Researcher: The target is a molecular chaperone from Aggregatibacter, possibly a single domain: MQRICKTLFFMTALLPFGVMAKVSVTNPTIIATQQAGEPSAIFMELHNSDNQAVNLAMVQSSQPANLVLHGTQNGKMITTTGIEIPAKGNVQLKPGGLHIMVFDSAKVLRAGERFPLTLMFDNGEKVAVDAAIVGH

The starting nanobody, numbered sequentially like the target, is: QVQLQESGGGLVQPGGSLRLSCAASGSISSTTNMGWYRQAPGKQRELVAAIARRGITFYADSVKGRFTISRDNAKNTVYLQMNSLKPEDTAVYYCTAQYYDAERQYWGQGTQVTVSS

Backbone model:
Amino acid sequence: MQRICKTLFFMTALLPFGVMAKVSVTNPTIIATQQAGEPSAIFMELHNSDNQAVNLAMVQSSQPANLVLHGTQNGKMITTTGIEIPAKGNVQLKPGGLHIMVFDSAKVLRAGERFPLTLMFDNGEKVAVDAAIVGH
Amino acid sequence: QVQLQESGGGLVQPGGSLRLSCAASGSISSTTNMGWYRQAPGKQRELVAAIARRGITFYADSVKGRFTISRDNAKNTVYLQMNSLKPEDTAVYYCTAQYYDAERQYWGQGTQVTVSS
């Protein structure tokens, strides 16, 4: 008994299965703002699948804003110029700890929208991240 | 507090070269992240090149193999050597510096680069 089903033409452009980055990201979020230019922060968890430690050296966004790696030391926010992720380890960017500050955003960051950024590691890898804008 | 002053921009023909310089009023060191951004009219600002701690460099895909970032910490200066220039490299180029322990990064006023026949 032959089924007469029109095969739905998916354009199976086989997306090339690229080499997976050695660092993966979970739960990337950014805090909503009430006005343009208001500072915000990005949080995420970073997972290093490599047998060697890697360093998050820089971050940037295609959306107009200034991104800076930050930590908190003795209740003070300080700039850090790198975040080490141990071999086979994890690092959490979280409130009160390591995080990415967002300065001079040209747009109001509205909950339910996304914020694009690129993480740049000292092994030459770049990881695209699409952070969820979340509110209070 | 820290001031960044770019120089070396100008008009150049396609295939030509320019060297941009950025002098910082504060000391720079191996822990200072330095970078070059560019913005063409009507476009968003984009990272062109950066030199991070321990001399690690990053380049936009559009400039790899043509542009080289370097720095001279004794002169408090970062450079962008731009070779094989194309019309699409036309933009205002901005220097940036991110100091350890600062609250945020510093920006220069920009220098115009125009690549045109």
């Amino acid at each position: 008994m032959q089924r007469i089903c029109k095969t739905l033409f998916f354009m199976t452009a086989l997306l090339p299965f690229g080499v997976m980055a050695k660092v993966s990201v979970t739960n990337p979020t950014i805090i909503a703002t009430q006005q343009a230019g208001e500072p915000s922060a990005i949080f995420m968890e970073l997972h290093n699948s490599d047998n060697q430690a890697v360093n998050l050296a820089m971050v940037q966004s295609s959306q107009p804003a200034n991104l800076v790696l930050h930590g908190t030391q003795n209740g003070k926010m300080i700039t850090t110029t790198g975040i080490e992720i141990p071999a086979k380890g994890n690092v959490q960017l979280k409130p009160g700890g390591l995080h990415i500050m967002v300065f001079d955003s040209a747009k109001v960051l509205r909950a339910g929208e996304r914020f694009p950024l690129t993480l740049m590691f000292d092994n030459g890898e770049k990881v695209a991240v699409d952070a969820a804008i979340v509110g209070h | 507090q820290v001031q960044l002053q770019e120089s070396g921009g100008g008009l150049v023909q396609p295939g030509g070269s320019l060297r941009l310089s950025c002098a910082a009023s504060g000391s720079i060191s191996s822990t200072t992240n330095m970078g070059w951004y560019r913005q063409a009219p009507g476009k968003q600002r984009e990272l062109v090149a950066a030199i991070a701690r321990r001399g690690i460099t990053f380049y936009a895909d559009s400039v790899k193999g043509r542009f080289t970032i370097s720095r001279d910490n004794a002169k408090n200066t970062v450079y962008l050597q731009m070779n094989s220039l194309k019309p699409e490299d036309t933009a205002v180029y901005y220097c940036t510096a991110q100091y350890y322990d600062a609250e945020r990064q510093y920006w220069g006023q920009g220098t115009q680069v125009t690549v045109s026949s």

Modeller: Every structure and every judgement about binding here is computed rather than measured.

Researcher: What does N33F+A52T do? Binder N33 in CDR1 touches target T81, and A52 in CDR2 touches target M58.

Modeller: The modelled interaction gets stronger, and this becomes the parent sequence. F33 lies against target M58, while T52 meets target A57 and hydrogen-bonds to target D122. Aromatic rings suit methionine, but neither mutation can be credited alone.

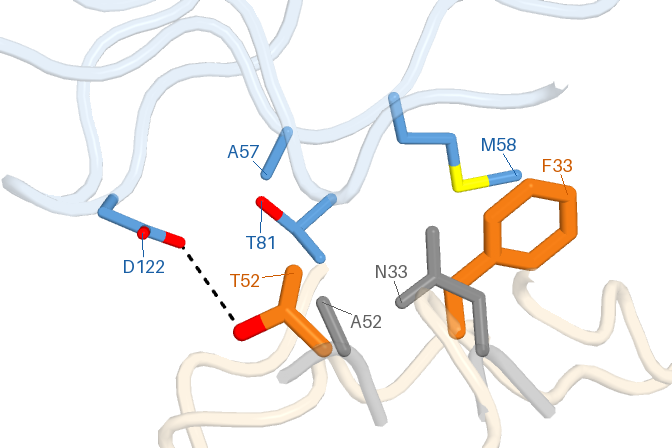
N33F+A52T with target A57, M58, T81 and D122, showing old side chains in gray, new ones in orange and target residues in blue. Throughout, dashed lines are the polar contacts of just the one model drawn; the text follows the consensus of the predictions, so the two can differ.

Researcher: And T52Y, replacing the threonine that contacts target A57 and D122?

Modeller: It ranks far worse, so T52 stays. The binder cannot be placed reliably, leaving the new contacts unknown. Tyrosine may be too bulky here.

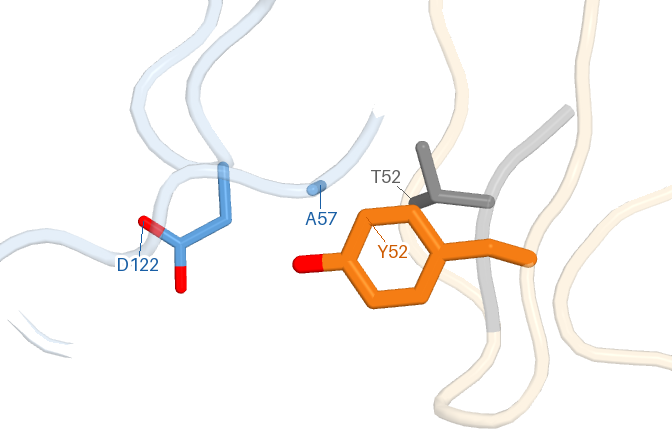
T52Y with target A57 and D122.

Researcher: In CDR3, Y100 touches target T81 and E103's backbone hydrogen-bonds to target H70. What about Y100T+E103Q?

Modeller: That comes out behind and is dropped. T100 makes a backbone hydrogen bond to target T79, Q103 only grazes target F103, and framework contacts with target P64 and N66 disappear. Losing either the ring or the charge could be responsible.

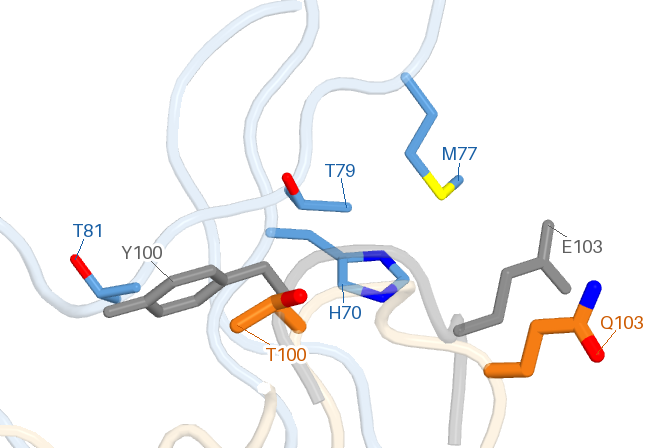
Y100T+E103Q with target H70, M77, T79 and T81.

Researcher: I56 in CDR2 rests against target D122. How does I56G fare?

Modeller: It ranks worse, so isoleucine stays. Glycine hardly reaches D122, and probably both removes contact surface and loosens the loop.

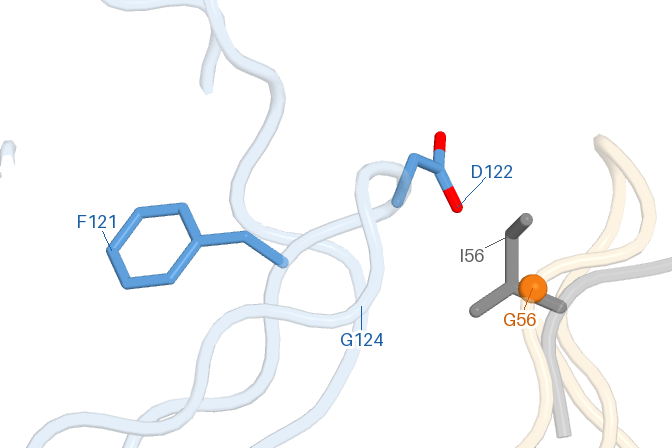
I56G with target F121, D122 and G124.

Researcher: What about F58L+Q98L? F58 in CDR2 covers target M120, G124 and K126, while Q98 in CDR3 touches target T79.

Modeller: The pair is predicted to be very harmful and is discarded. No dependable arrangement emerges. Leucine may cover that patch less well than a flat ring, but this design cannot separate the mutations.

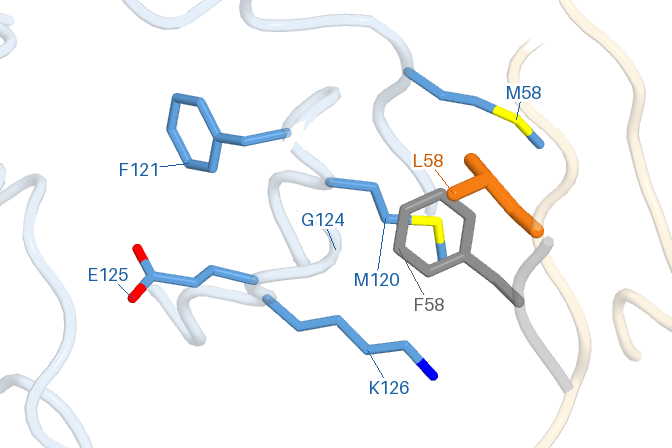
F58L with nearby target residues, including M120, G124 and K126.

Researcher: And F33M, where the binder's ring lies on target M58?

Modeller: The modelled interaction gets weaker, so F33 remains. Methionine still reaches M58, but binder T52 loses target A57 and D122. A rigid ring may support neighbouring contacts better than a flexible chain.

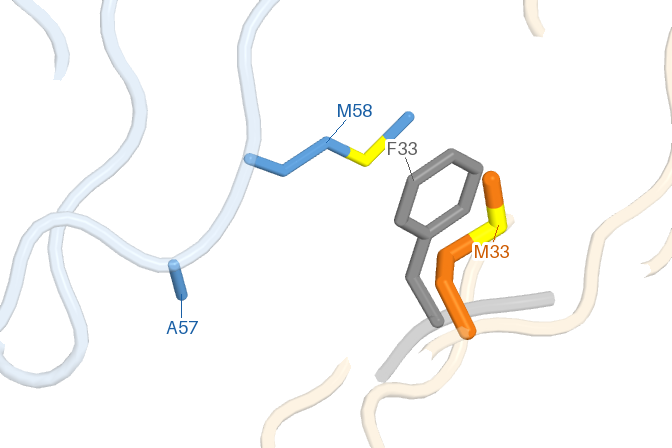
F33M with target A57 and M58.

Researcher: R54 in CDR2 sits against target D122 and forms a salt bridge with it. What does R54N do?

Modeller: It comes out ahead and joins N33F+A52T in the parent sequence. N54 touches D122 and hydrogen-bonds to its backbone. Binder T32 gains a hydrogen bond to target A57's backbone and contact with target T80, and binder Y37 reaches target M58. Some contacts go, including binder T52's hydrogen bond. The shorter amide may let the loops settle more favorably.

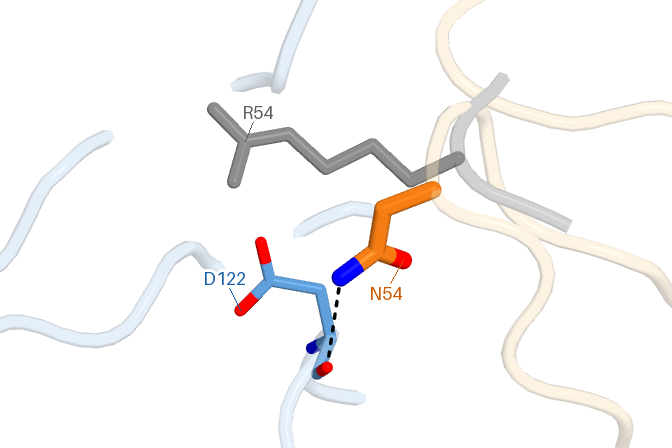
R54N with target D122.

Researcher: What about T31L in CDR1? The threonine only brushes target T80.

Modeller: It ranks far worse and is not kept. Leucine finds no consistent partner, and the binder shifts, gaining some contacts but losing those just formed by its T32 and Y37. Threonine may matter for loop shape.

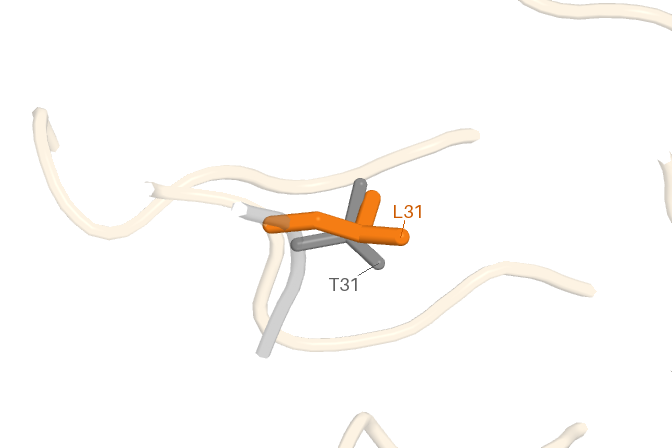
T31L, with the old binder overlaid on the new pose and no target residue close enough to draw.

Researcher: How does F58D fare, replacing the ring over target M120, G124 and K126?

Modeller: The modelled interaction gets much weaker, so F58 stays. Aspartate touches M120 and forms a salt bridge with K126, but binder Y37, L47 and Y100 lose target M58, M120 and I78, respectively. A charge pair apparently cannot replace broad nonpolar contact here.

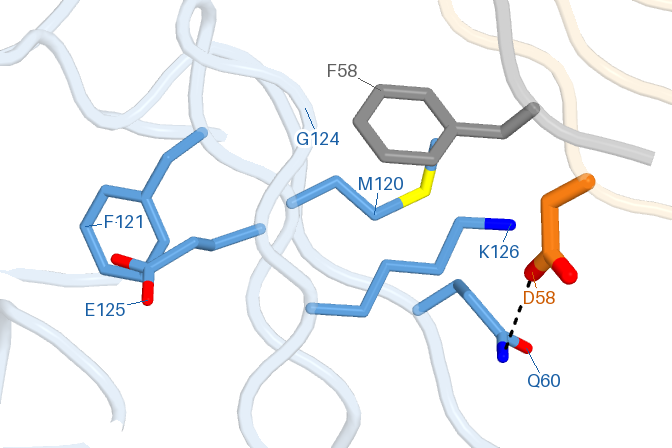
F58D with nearby target residues, including M120, G124 and K126.

Researcher: And F33L, at the contact with target M58?

Modeller: It falls far behind the parent sequence. Leucine still touches M58, but despite gains elsewhere, binder T32, Y37 and L47 lose target A57, M58 and M120, respectively. Together with F33M, this suggests that ring shape matters beyond hydrophobicity.

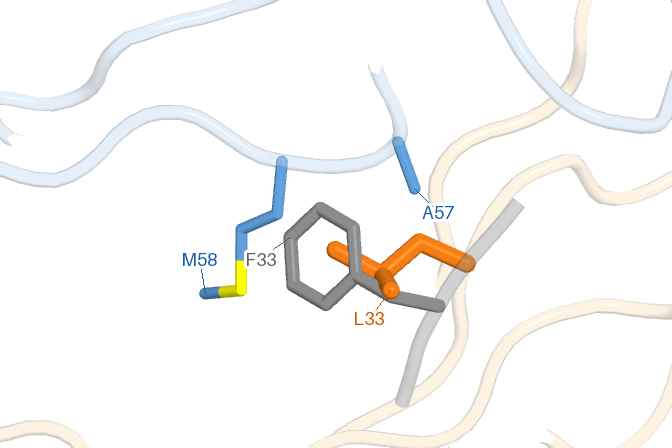
F33L with target A57 and M58.

Researcher: Binder N54 hydrogen-bonds to target D122's backbone. What happens with N54E?

Modeller: It is predicted to be very harmful, and N54 remains. Glutamate holds no lasting contact, and binder T32 and Y37 lose theirs, although CDR3 gains some. Glutamate lacks the amide's hydrogen-bond donor, and D122 probably repels it.

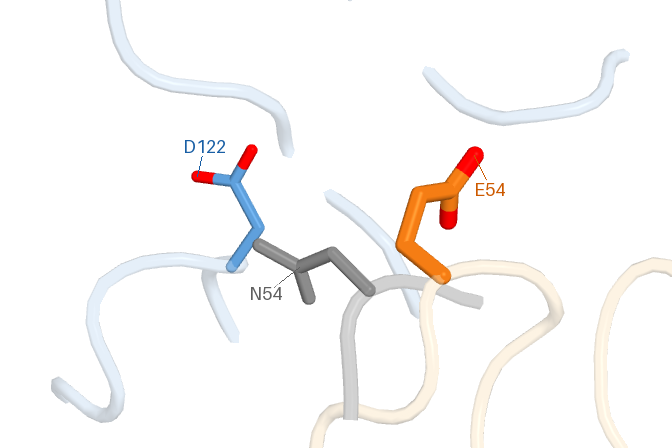
N54E with target D122.

Researcher: What about R53G in CDR2, where arginine leans on target T80?

Modeller: That ranks worse, so R53 stays. Glycine makes no stable contact, binder N54 loses its packing against target D122, and binder Y100 leaves target I78. Arginine may help steady the loop against the target.

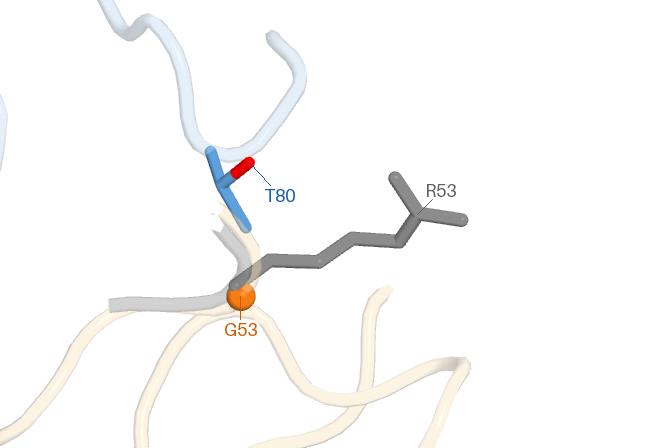
R53G with target T80, the old binder overlaid on the new pose.

Researcher: What does F58L do alone, at the patch of target M120, G124 and K126?

Modeller: It comes out far behind and is dropped. There is no trustworthy placement from which to read contacts, but in this parent sequence the penalty needs no Q98L. With F58D, it points to a need for the broad ring.

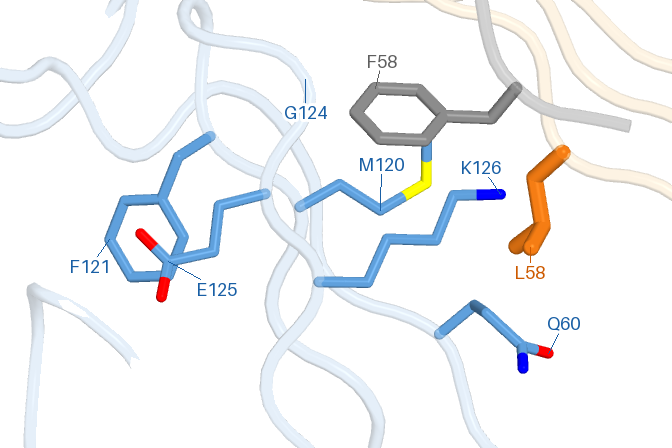
F58L with nearby target residues, including Q60, M120, G124 and K126.

Researcher: And R53T+E103M? Binder R53 touches target T80, and E103's backbone bonds to target H70.

Modeller: The modelled interaction gets far weaker, so neither is kept. T53 has no regular partner, and M103 lies against target F103. The binder moves, its F58 gaining contacts while its T32, Y37 and Q44 lose some. Either mutation could drive that movement.

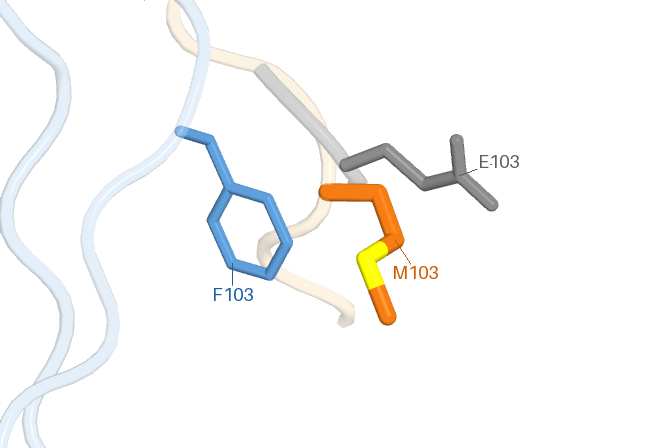
E103M with target F103, the old binder overlaid on the new pose.

Researcher: R104 in CDR3 rests on target F103 and forms a salt bridge with target D104. What about R104Y?

Modeller: It is predicted to be harmless, ranking about the same, and the parent sequence is unchanged. Tyrosine keeps the F103 contact without the salt bridge, and binder Q98 gains target V68. Covering F103 may matter more than charge.

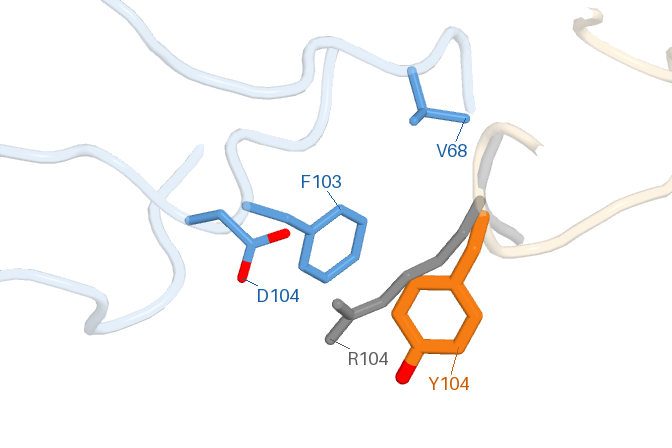
R104Y with target V68, F103 and D104.

Researcher: How about F33L+N54S, where the old residues contact target M58 and D122, respectively?

Modeller: It ranks far worse and is discarded. L33 still meets M58, but S54 has no persistent contact. Binder T32 and Y37 lose their partners, though binder F58 gains some. F33L alone is already very harmful in the prediction, so serine's share is unclear.

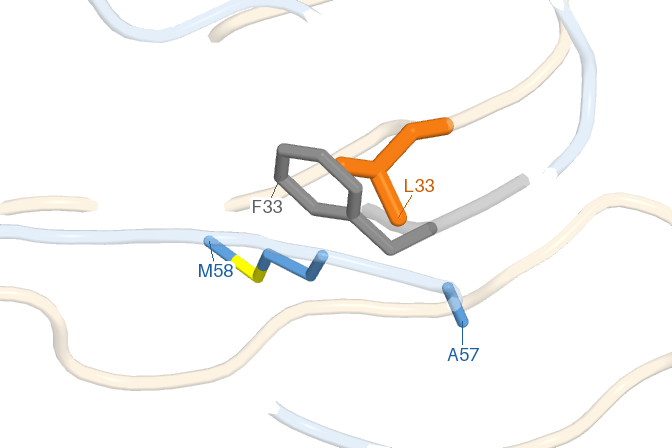
F33L with target A57 and M58.

Researcher: Which design is best overall?

Modeller: N33F+A52T+R54N, which ranks far better than the start and has a confidently predicted interface: QVQLQESGGGLVQPGGSLRLSCAASGSISSTTFMGWYRQAPGKQRELVAAITRNGITFYADSVKGRFTISRDNAKNTVYLQMNSLKPEDTAVYYCTAQYYDAERQYWGQGTQVTVSS

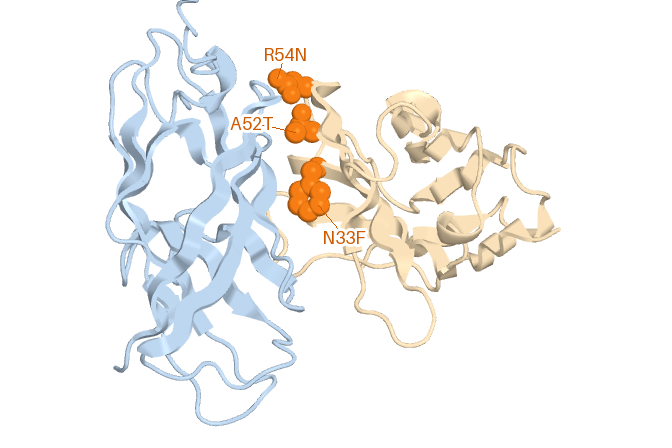
The final complex, with the target pale blue, the binder pale orange and the side chains changed by N33F+A52T+R54N as orange spheres.

Researcher: What does this target want from a binder?

Modeller: The predictions favor phenylalanine against the methionines on the target's strands: binder F33 on target M58 and binder F58 on target M120, supported by binder Y37, L47 and A50. Around target loop residue D122, they favor a neutral amide at binder 54 and isoleucine over glycine at 56, with compact T52 nearby against target A57.

Binder T32, R53 and Y100 meet the target loop around T80, and binder E103's backbone holds target H70. Binder 104 accepts arginine or tyrosine against target F103.

The predictions disfavor replacing either phenylalanine with the nonaromatic residues tried, and placing leucine at binder 31, tyrosine at 52, glycine at 53 or 56, or glutamate at 54. Overall, they appear to reward close fit and backbone hydrogen bonds more than salt bridges.